# A nanobody against a KTSC domain protein

The target is a KTSC domain-containing protein from Sphingopyxis. No binder here has been made or tested; all structures and binding effects are predictions.

Target sequence: MIDHVAYDEAASVLSISFRGTGRYLYHGVPRAIYDGLCAADSLGAYFNAHIKDHFRCERNPARRRFGPGA

Starting nanobody: QVQLQESGGGLVQPGGSLRLSCAASGSVSSIVIMGWYRQPPGKQREWVATINIRGITKYADSVKGRFAISRDNAKNTVYLQMNDLKPEDTAVYYCNAILQYSQSWGQGTQVTVSS

Computed backbone of the complex, before any changes:
């Protein structure tokens, strides 16, 4: 379950916080994917279809801020 | 800009197969992900499958093991091989392409699975 989403357009990094699991950074993510995620009826369904396993992913142990809502 | 043209839809009996094609033209080198969605009669559009530029594929649970998405980079074309078709697969199938700042949709192709 996705708790929070933030996007750093200059770096093309998408930050997703999952309830109970933590925060992950996805690299090389187009802005259009972030926009689609924000507009989706189901964030989890969109994530599985367009983000999961499509982009390099790392867990961010340091909780740094990304733009509005980070 | 990217333009998408679907083809390969039609009427097929349960248990049959169809192969959908989606030819991309325009700024095709900018495409990051391509995929297929479908809209069953009277229902919301739902995701079916995606493929990225590295060839990684993902599928909706309802089609896993029966559908296969693939890409021919030389032709800028993505395919959806649909096997063991069932009446619940009846829908208009849409091709989708995601670029850096935009996305494109095809016009749709009808797939009908009926005896």
């Amino acid at each position: 379950m996705i708790d929070h989403v933030a996007y750093d357009e200059a770096a093309s990094v998408l930050s997703i916080s999952f309830r109970g699991t933590g925060r992950y950074l996805y690299h090389g993510v187009p802005r259009a994917i972030y926009d689609g995620l924000c507009a989706a009826d189901s964030l989890g369904a969109y994530f599985n279809a367009h983000i999961k396993d499509h982009f390099r992913c790392e867990r961010n142990p340091a909780r740094r801020r990304f733009g509005p809502g980070a | 800009q990217v333009q998408l043209q679907e083809s390969g839809g039609g009427l097929v009996q349960p248990g049959g197969s169809l192969r959908l094609s989606c030819a991309a033209s325009g700024s095709v080198s900018s495409i990051v992900i391509m995929g297929w969605y479908r809209q069953p009669p009277g229902k919301q559009r739902e995701w079916v499958a995606t493929i990225n530029i590295r060839g990684i594929t993902k599928y909706a649970d309802s089609v896993k093991g029966r559908f296969a998405i693939s890409r021919d980079n030389a032709k800028n074309t993505v395919y959806l091989q649909m096997n063991d078709l069932k009446p619940e697969d009846t829908a208009v199938y849409y091709c989708n392409a995601i670029l850096q700042y935009s996305q494109s949709w095809g016009q749709g192709t009808q797939v009908t699975v009926s005896s």

Numbering is sequential along each chain, without an antibody numbering scheme. The nanobody starts out spanning two neighboring patches. Its CDR2 and framework meet target Ala49, His50, Asp53 and His54, largely through polar contacts, while CDR3 lies along target Pro30 to Ile33. CDR1 reaches both. Each variant is built on the baseline, the best design so far, and compared with it.

## The CDR1 and CDR3 side

Binder Ile98 packs against target Ile33 and His50. What is the expected binding outcome of I98R?

Probably diminished binding. No reliable pose emerges, perhaps because a long, charged side chain suits this partly hydrophobic spot poorly.

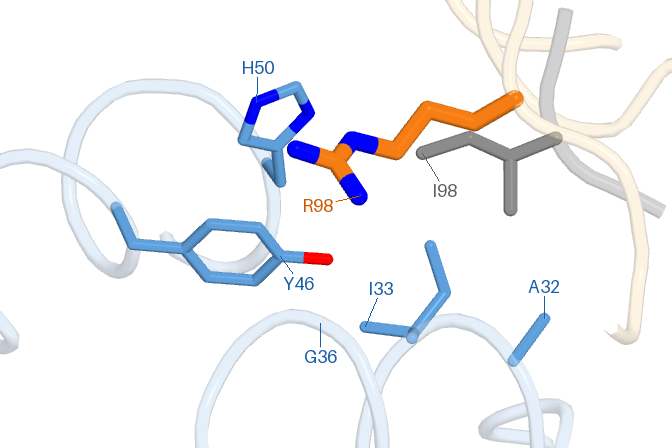
I98R near target Ile33, Tyr46 and His50, with the old side chain gray, the new one orange and target residues blue. Only one of the repeated predictions is pictured each time, with dashes for its possible hydrogen bonds; a bond that most other predictions lack is treated as absent in the text.

Binder Ile33 rests on target His50, His54 and Phe55. Is I33S a predicted gain or loss?

Seemingly a loss. The complex is not modelled with confidence; serine is probably too small and polar to cover these rings.

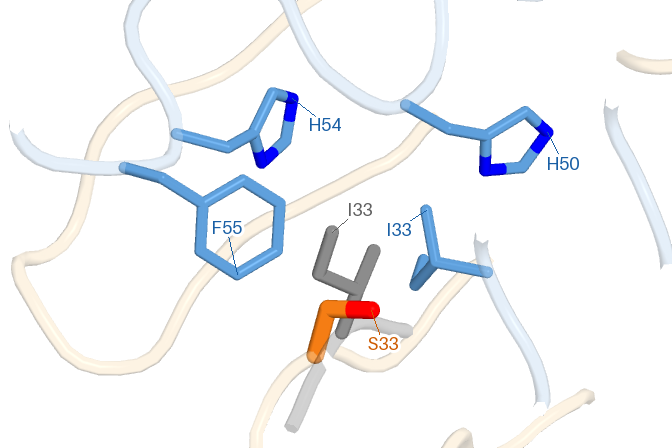
I33S beside target Ile33, His50, His54 and Phe55.

Binder Leu99 only grazes target Pro30 and Ala32. Can L99M be made without losing predicted binding?

Yes, binding should hold steady. Methionine grazes the same residues, so little seems to change. The baseline keeps leucine.

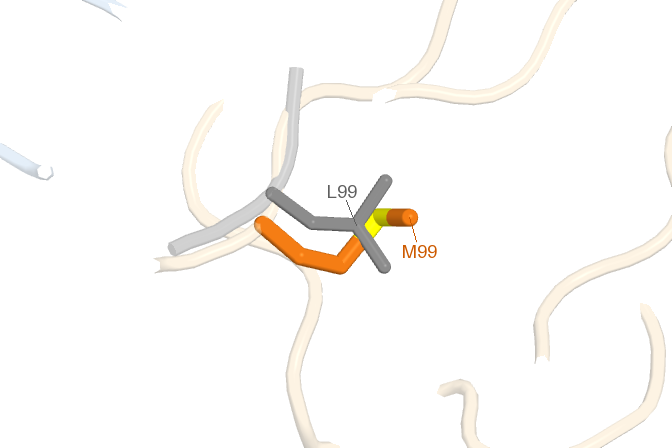
L99M, with no target residue close enough to be drawn.

Binder Ile33 touches those three target rings, while binder Ile53 has no consistent contact. Is I33L/I53S deleterious in the model?

No, it is advantageous, and becomes the baseline. Leu33 contacts target His50 and His54 but not Phe55, and Ser53 makes no lasting contact. The contacts do not explain the gain, and neither edit can be credited alone.

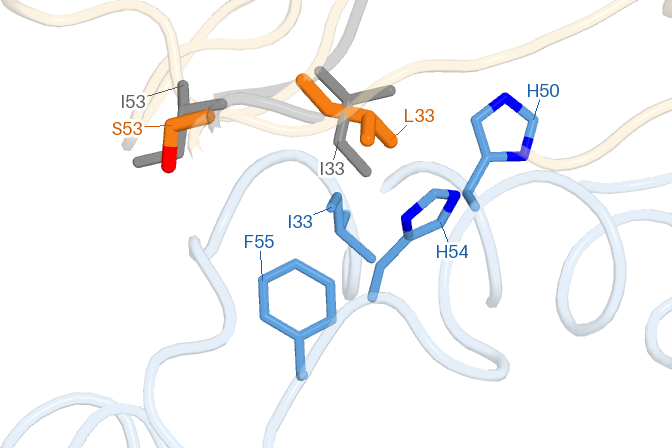
I33L/I53S with target Ile33, His50, His54 and Phe55.

Binder Val32 sits against target Pro30 and Phe55, and binder Leu99 brushes Pro30 and Ala32. Is V32L/L99Y a predicted help, a hindrance or neither?

A serious hindrance, with no dependable pose. Both side chains grow, so crowding is plausible at either site.

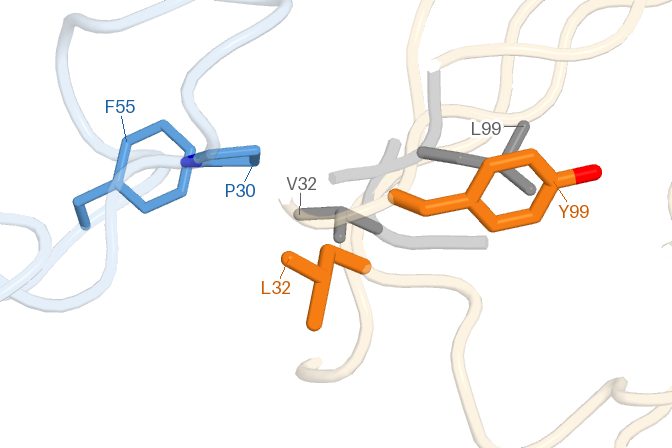
V32L/L99Y with target Pro30 and Phe55.

Binder Leu33 contacts target His50 and His54, and binder Tyr101 leans on target Arg31. Is modelled binding worse or better with L33W/Y101T?

Much worse. The placement becomes uncertain. Tryptophan may be too bulky, or threonine too short to cover the arginine.

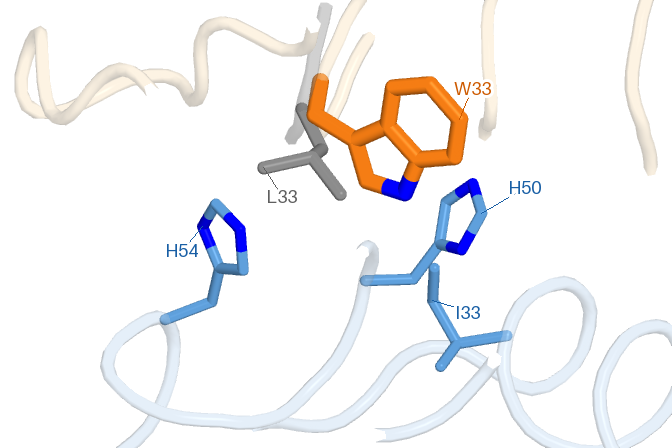
L33W beside target Ile33, His50 and His54.

## Around target Asp53 and His54

Binder Lys58 forms a salt bridge with target Asp53 and touches His54, though it lies near the like charge of Lys52. Binder Tyr101 contacts target Arg31. What outcome is expected from K58N/Y101L?

Probably weaker binding. Asn58 hydrogen-bonds to the backbone of target Lys52, and Leu101 still reaches Arg31. The missing salt bridge is a likely cost, though the edits are not separated.

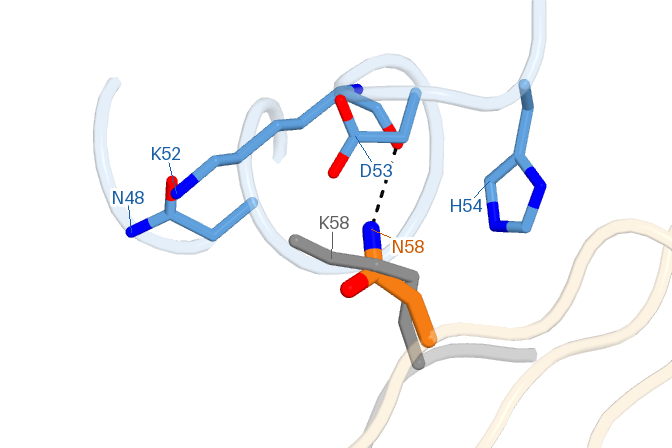
K58N among target Asn48, Lys52, Asp53 and His54.

Binder Asn52 lies against target His54, hydrogen-bonding to its backbone and side chain, while binder Tyr101 meets target Arg31. Does N52L/Y101F look like a computed gain or loss?

A large loss, leaving no trustworthy pose. Leucine's side chain cannot form those hydrogen bonds, which makes it the likelier cause, but the lost tyrosine hydroxyl could contribute.

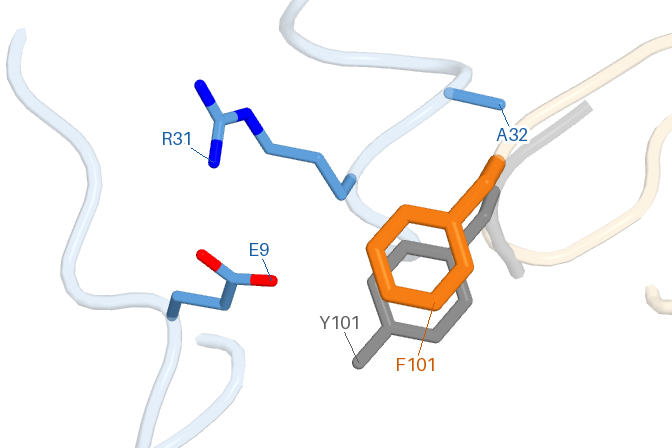
Y101F near target Glu9, Arg31 and Ala32.

Binder Lys58 pairs with target Asp53, and binder Ile98 now packs only on target Ile33. Can K58E/I98V be made without sacrificing predicted binding?

No, binding likely drops sharply. No convincing pose remains. Glutamate may repel Asp53, and valine may leave a gap.

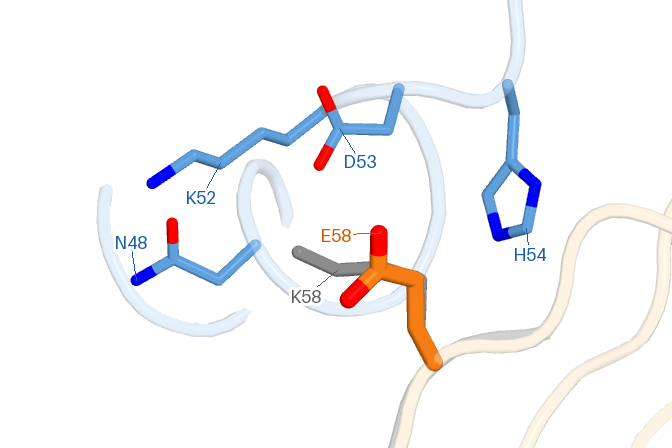
K58E, laid onto the earlier design's pose, with target Asn48, Lys52, Asp53 and His54.

Binder Leu33 lies against target His50 and His54. Is L33H predicted to be deleterious?

Yes, strongly. The model finds no secure placement, suggesting that a rigid, polar ring is a poor substitute for a branched hydrocarbon here.

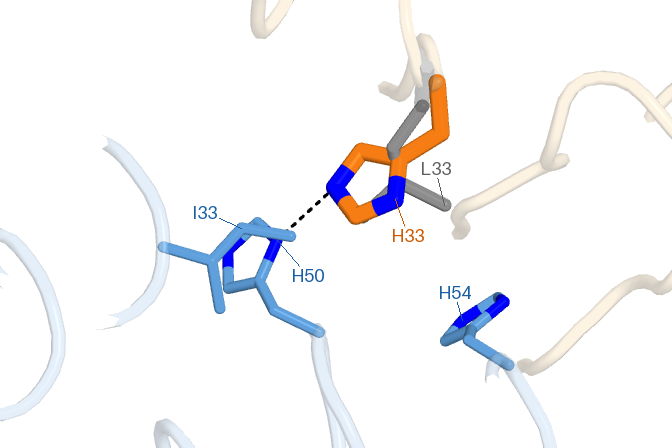
L33H beside target Ile33, His50 and His54.

## Target Pro30 and the histidine pair

Binder Gln100 packs on target Pro30 and makes backbone-to-backbone hydrogen bonds with Arg31 and Ala32. Is Q100L a help, a hindrance or neither in the model?

A help, and it joins the baseline. Leu100 covers target Gly28 as well as Pro30, keeping the Arg31 bond but not the one to Ala32. Better nonpolar packing is the likely reason. Contacts also shift elsewhere: binder Trp47 gains target His50, while binder Leu33 and Tyr37 lose it.

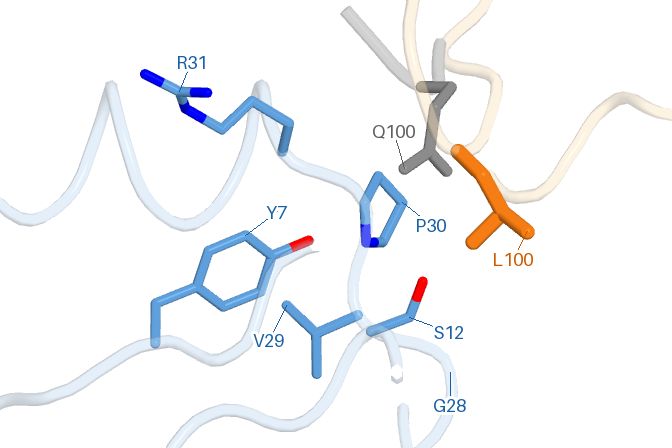
Q100L near target Gly28, Val29, Pro30 and Arg31.

Binder Leu33 now touches target Ile33 and His54. Is predicted binding worse or better with L33Y?

Far worse, without a credible pose. Together with the histidine result, this suggests the site accommodates rings badly.

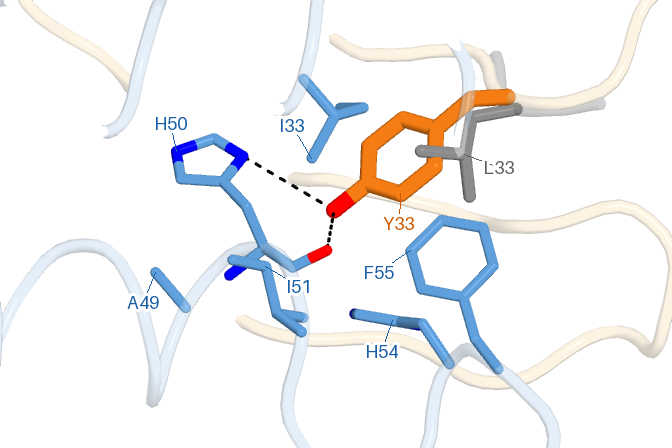
L33Y among target Ile33, His50, His54 and Phe55.

Binder Leu100 covers target Gly28 and Pro30 and bonds to the Arg31 backbone. What is expected of L100K?

Probably much diminished binding. The backbone bond survives, but both packing contacts disappear, as do hydrogen bonds from binder Lys58 and Tyr101. A charged tip appears ill suited to this nonpolar patch.

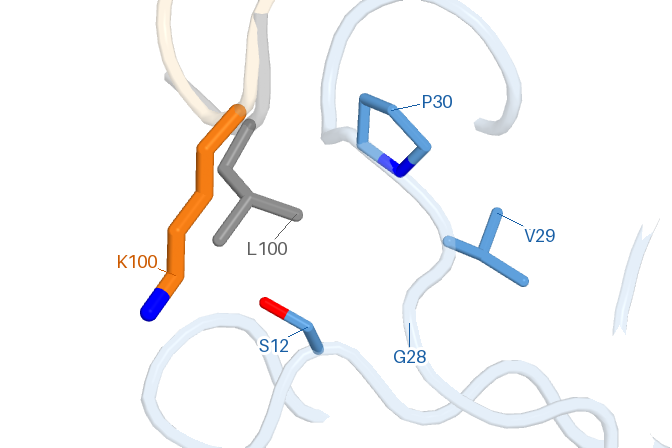
L100K near target Ser12, Gly28, Val29 and Pro30.

With binder Leu100 on that same Gly28 and Pro30 patch, is L100E a predicted gain or loss?

Seemingly a heavy loss. Glu100 contacts target Pro30 and bonds to the Arg31 and Ala32 backbone, just as glutamine did, but misses Gly28. Since the contacts resemble glutamine's, the cost of partly burying a charge may account for the size of the drop.

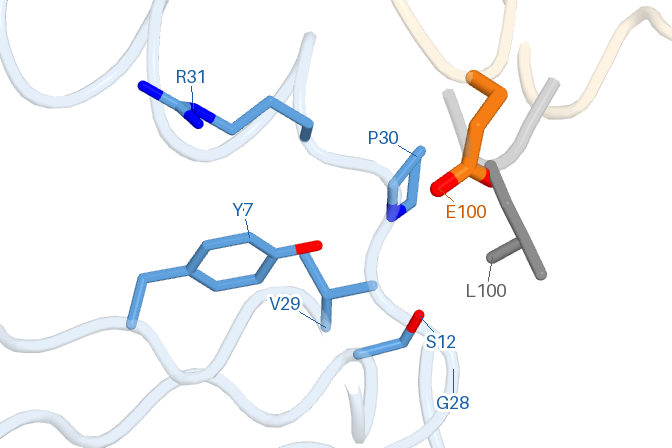
L100E near target Gly28, Val29, Pro30 and Arg31.

Binder Thr50 initially hydrogen-bonded to target Ala49 and His54, but now only skims His50 and His54. Can T50Y be made without losing modelled binding?

No, binding likely falls steeply. The pose is no longer reliable; tyrosine probably needs more room than the histidines leave.

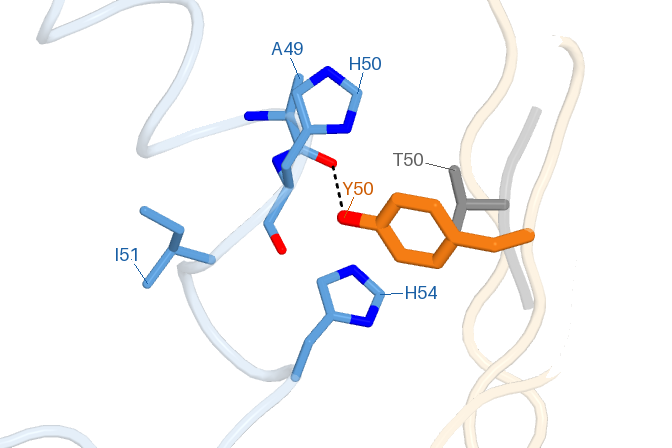
T50Y beside target Ala49, His50, Ile51 and His54.

Binder Arg54 lightly touches target Asp53 and His54, and binder Leu100 covers target Gly28 and Pro30. Is R54D/L100E deleterious to computed binding?

Yes, severely. Asp54 has no stable target contact, and Glu100 again gives up Gly28. L100E alone causes a large drop, so the effect of R54D remains unclear.

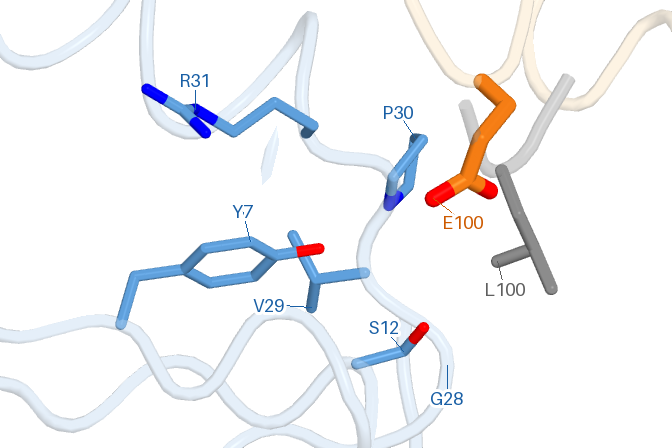
L100E, from the paired variant, near target Gly28, Pro30 and Arg31.

Binder Thr50 makes only glancing contact with target His50 and His54. Is T50N a predicted help, a hindrance or neither?

A great help, and it is carried forward. Asn50 hydrogen-bonds to the backbone of target Ala49 and to both histidines, and packs against His54. Its compact amide, both donor and acceptor, seems to reach partners that threonine misses without tyrosine's bulk. Binder Val32 also regains contact with target Phe55.

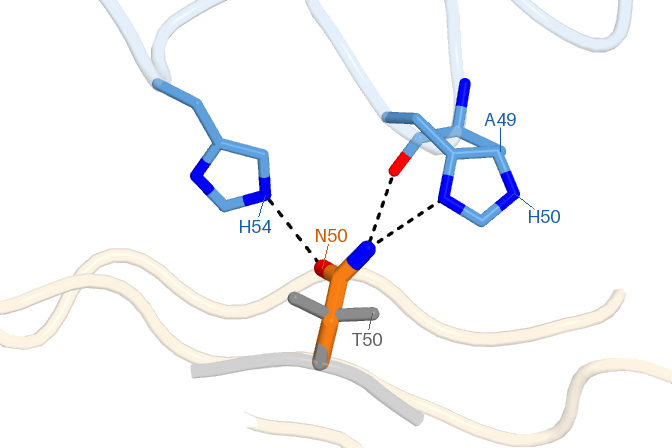
T50N with target Ala49, His50 and His54.

## The whole interface

The best design carries I33L/T50N/I53S/Q100L. It is predicted to bind far better than the start, with a confidently modelled interface.

Final nanobody: QVQLQESGGGLVQPGGSLRLSCAASGSVSSIVLMGWYRQPPGKQREWVANINSRGITKYADSVKGRFAISRDNAKNTVYLQMNDLKPEDTAVYYCNAILLYSQSWGQGTQVTVSS

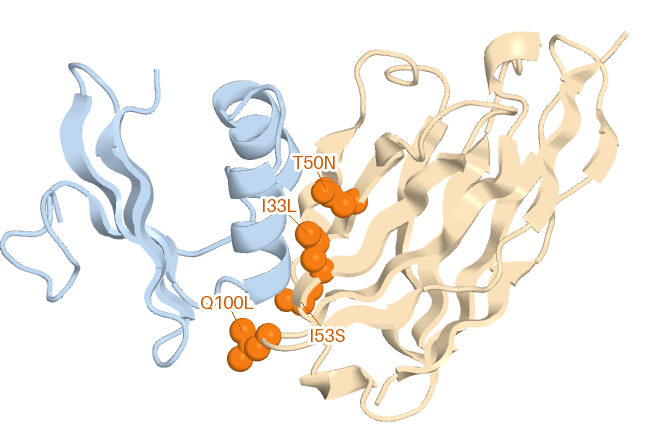
The final complex, with the target pale blue, the binder pale orange and side chains that differ from the start as orange spheres.

The predictions favor compact hydrogen-bonding side chains around target His54: asparagine at binder position 50 and, on less direct evidence, at 52. Beside them, binder position 33 suits a medium-sized aliphatic residue such as leucine. Lysine at 58 complements target Asp53, although it was only changed alongside other edits.

On the other patch, the predictions favor leucine at binder position 100 over target Gly28 and Pro30, with Val32 and Ile98 retained as nonpolar neighbors. They argue against either charge at binder position 100, arginine at 98, tyrosine at 50, and serine or aromatic rings at 33.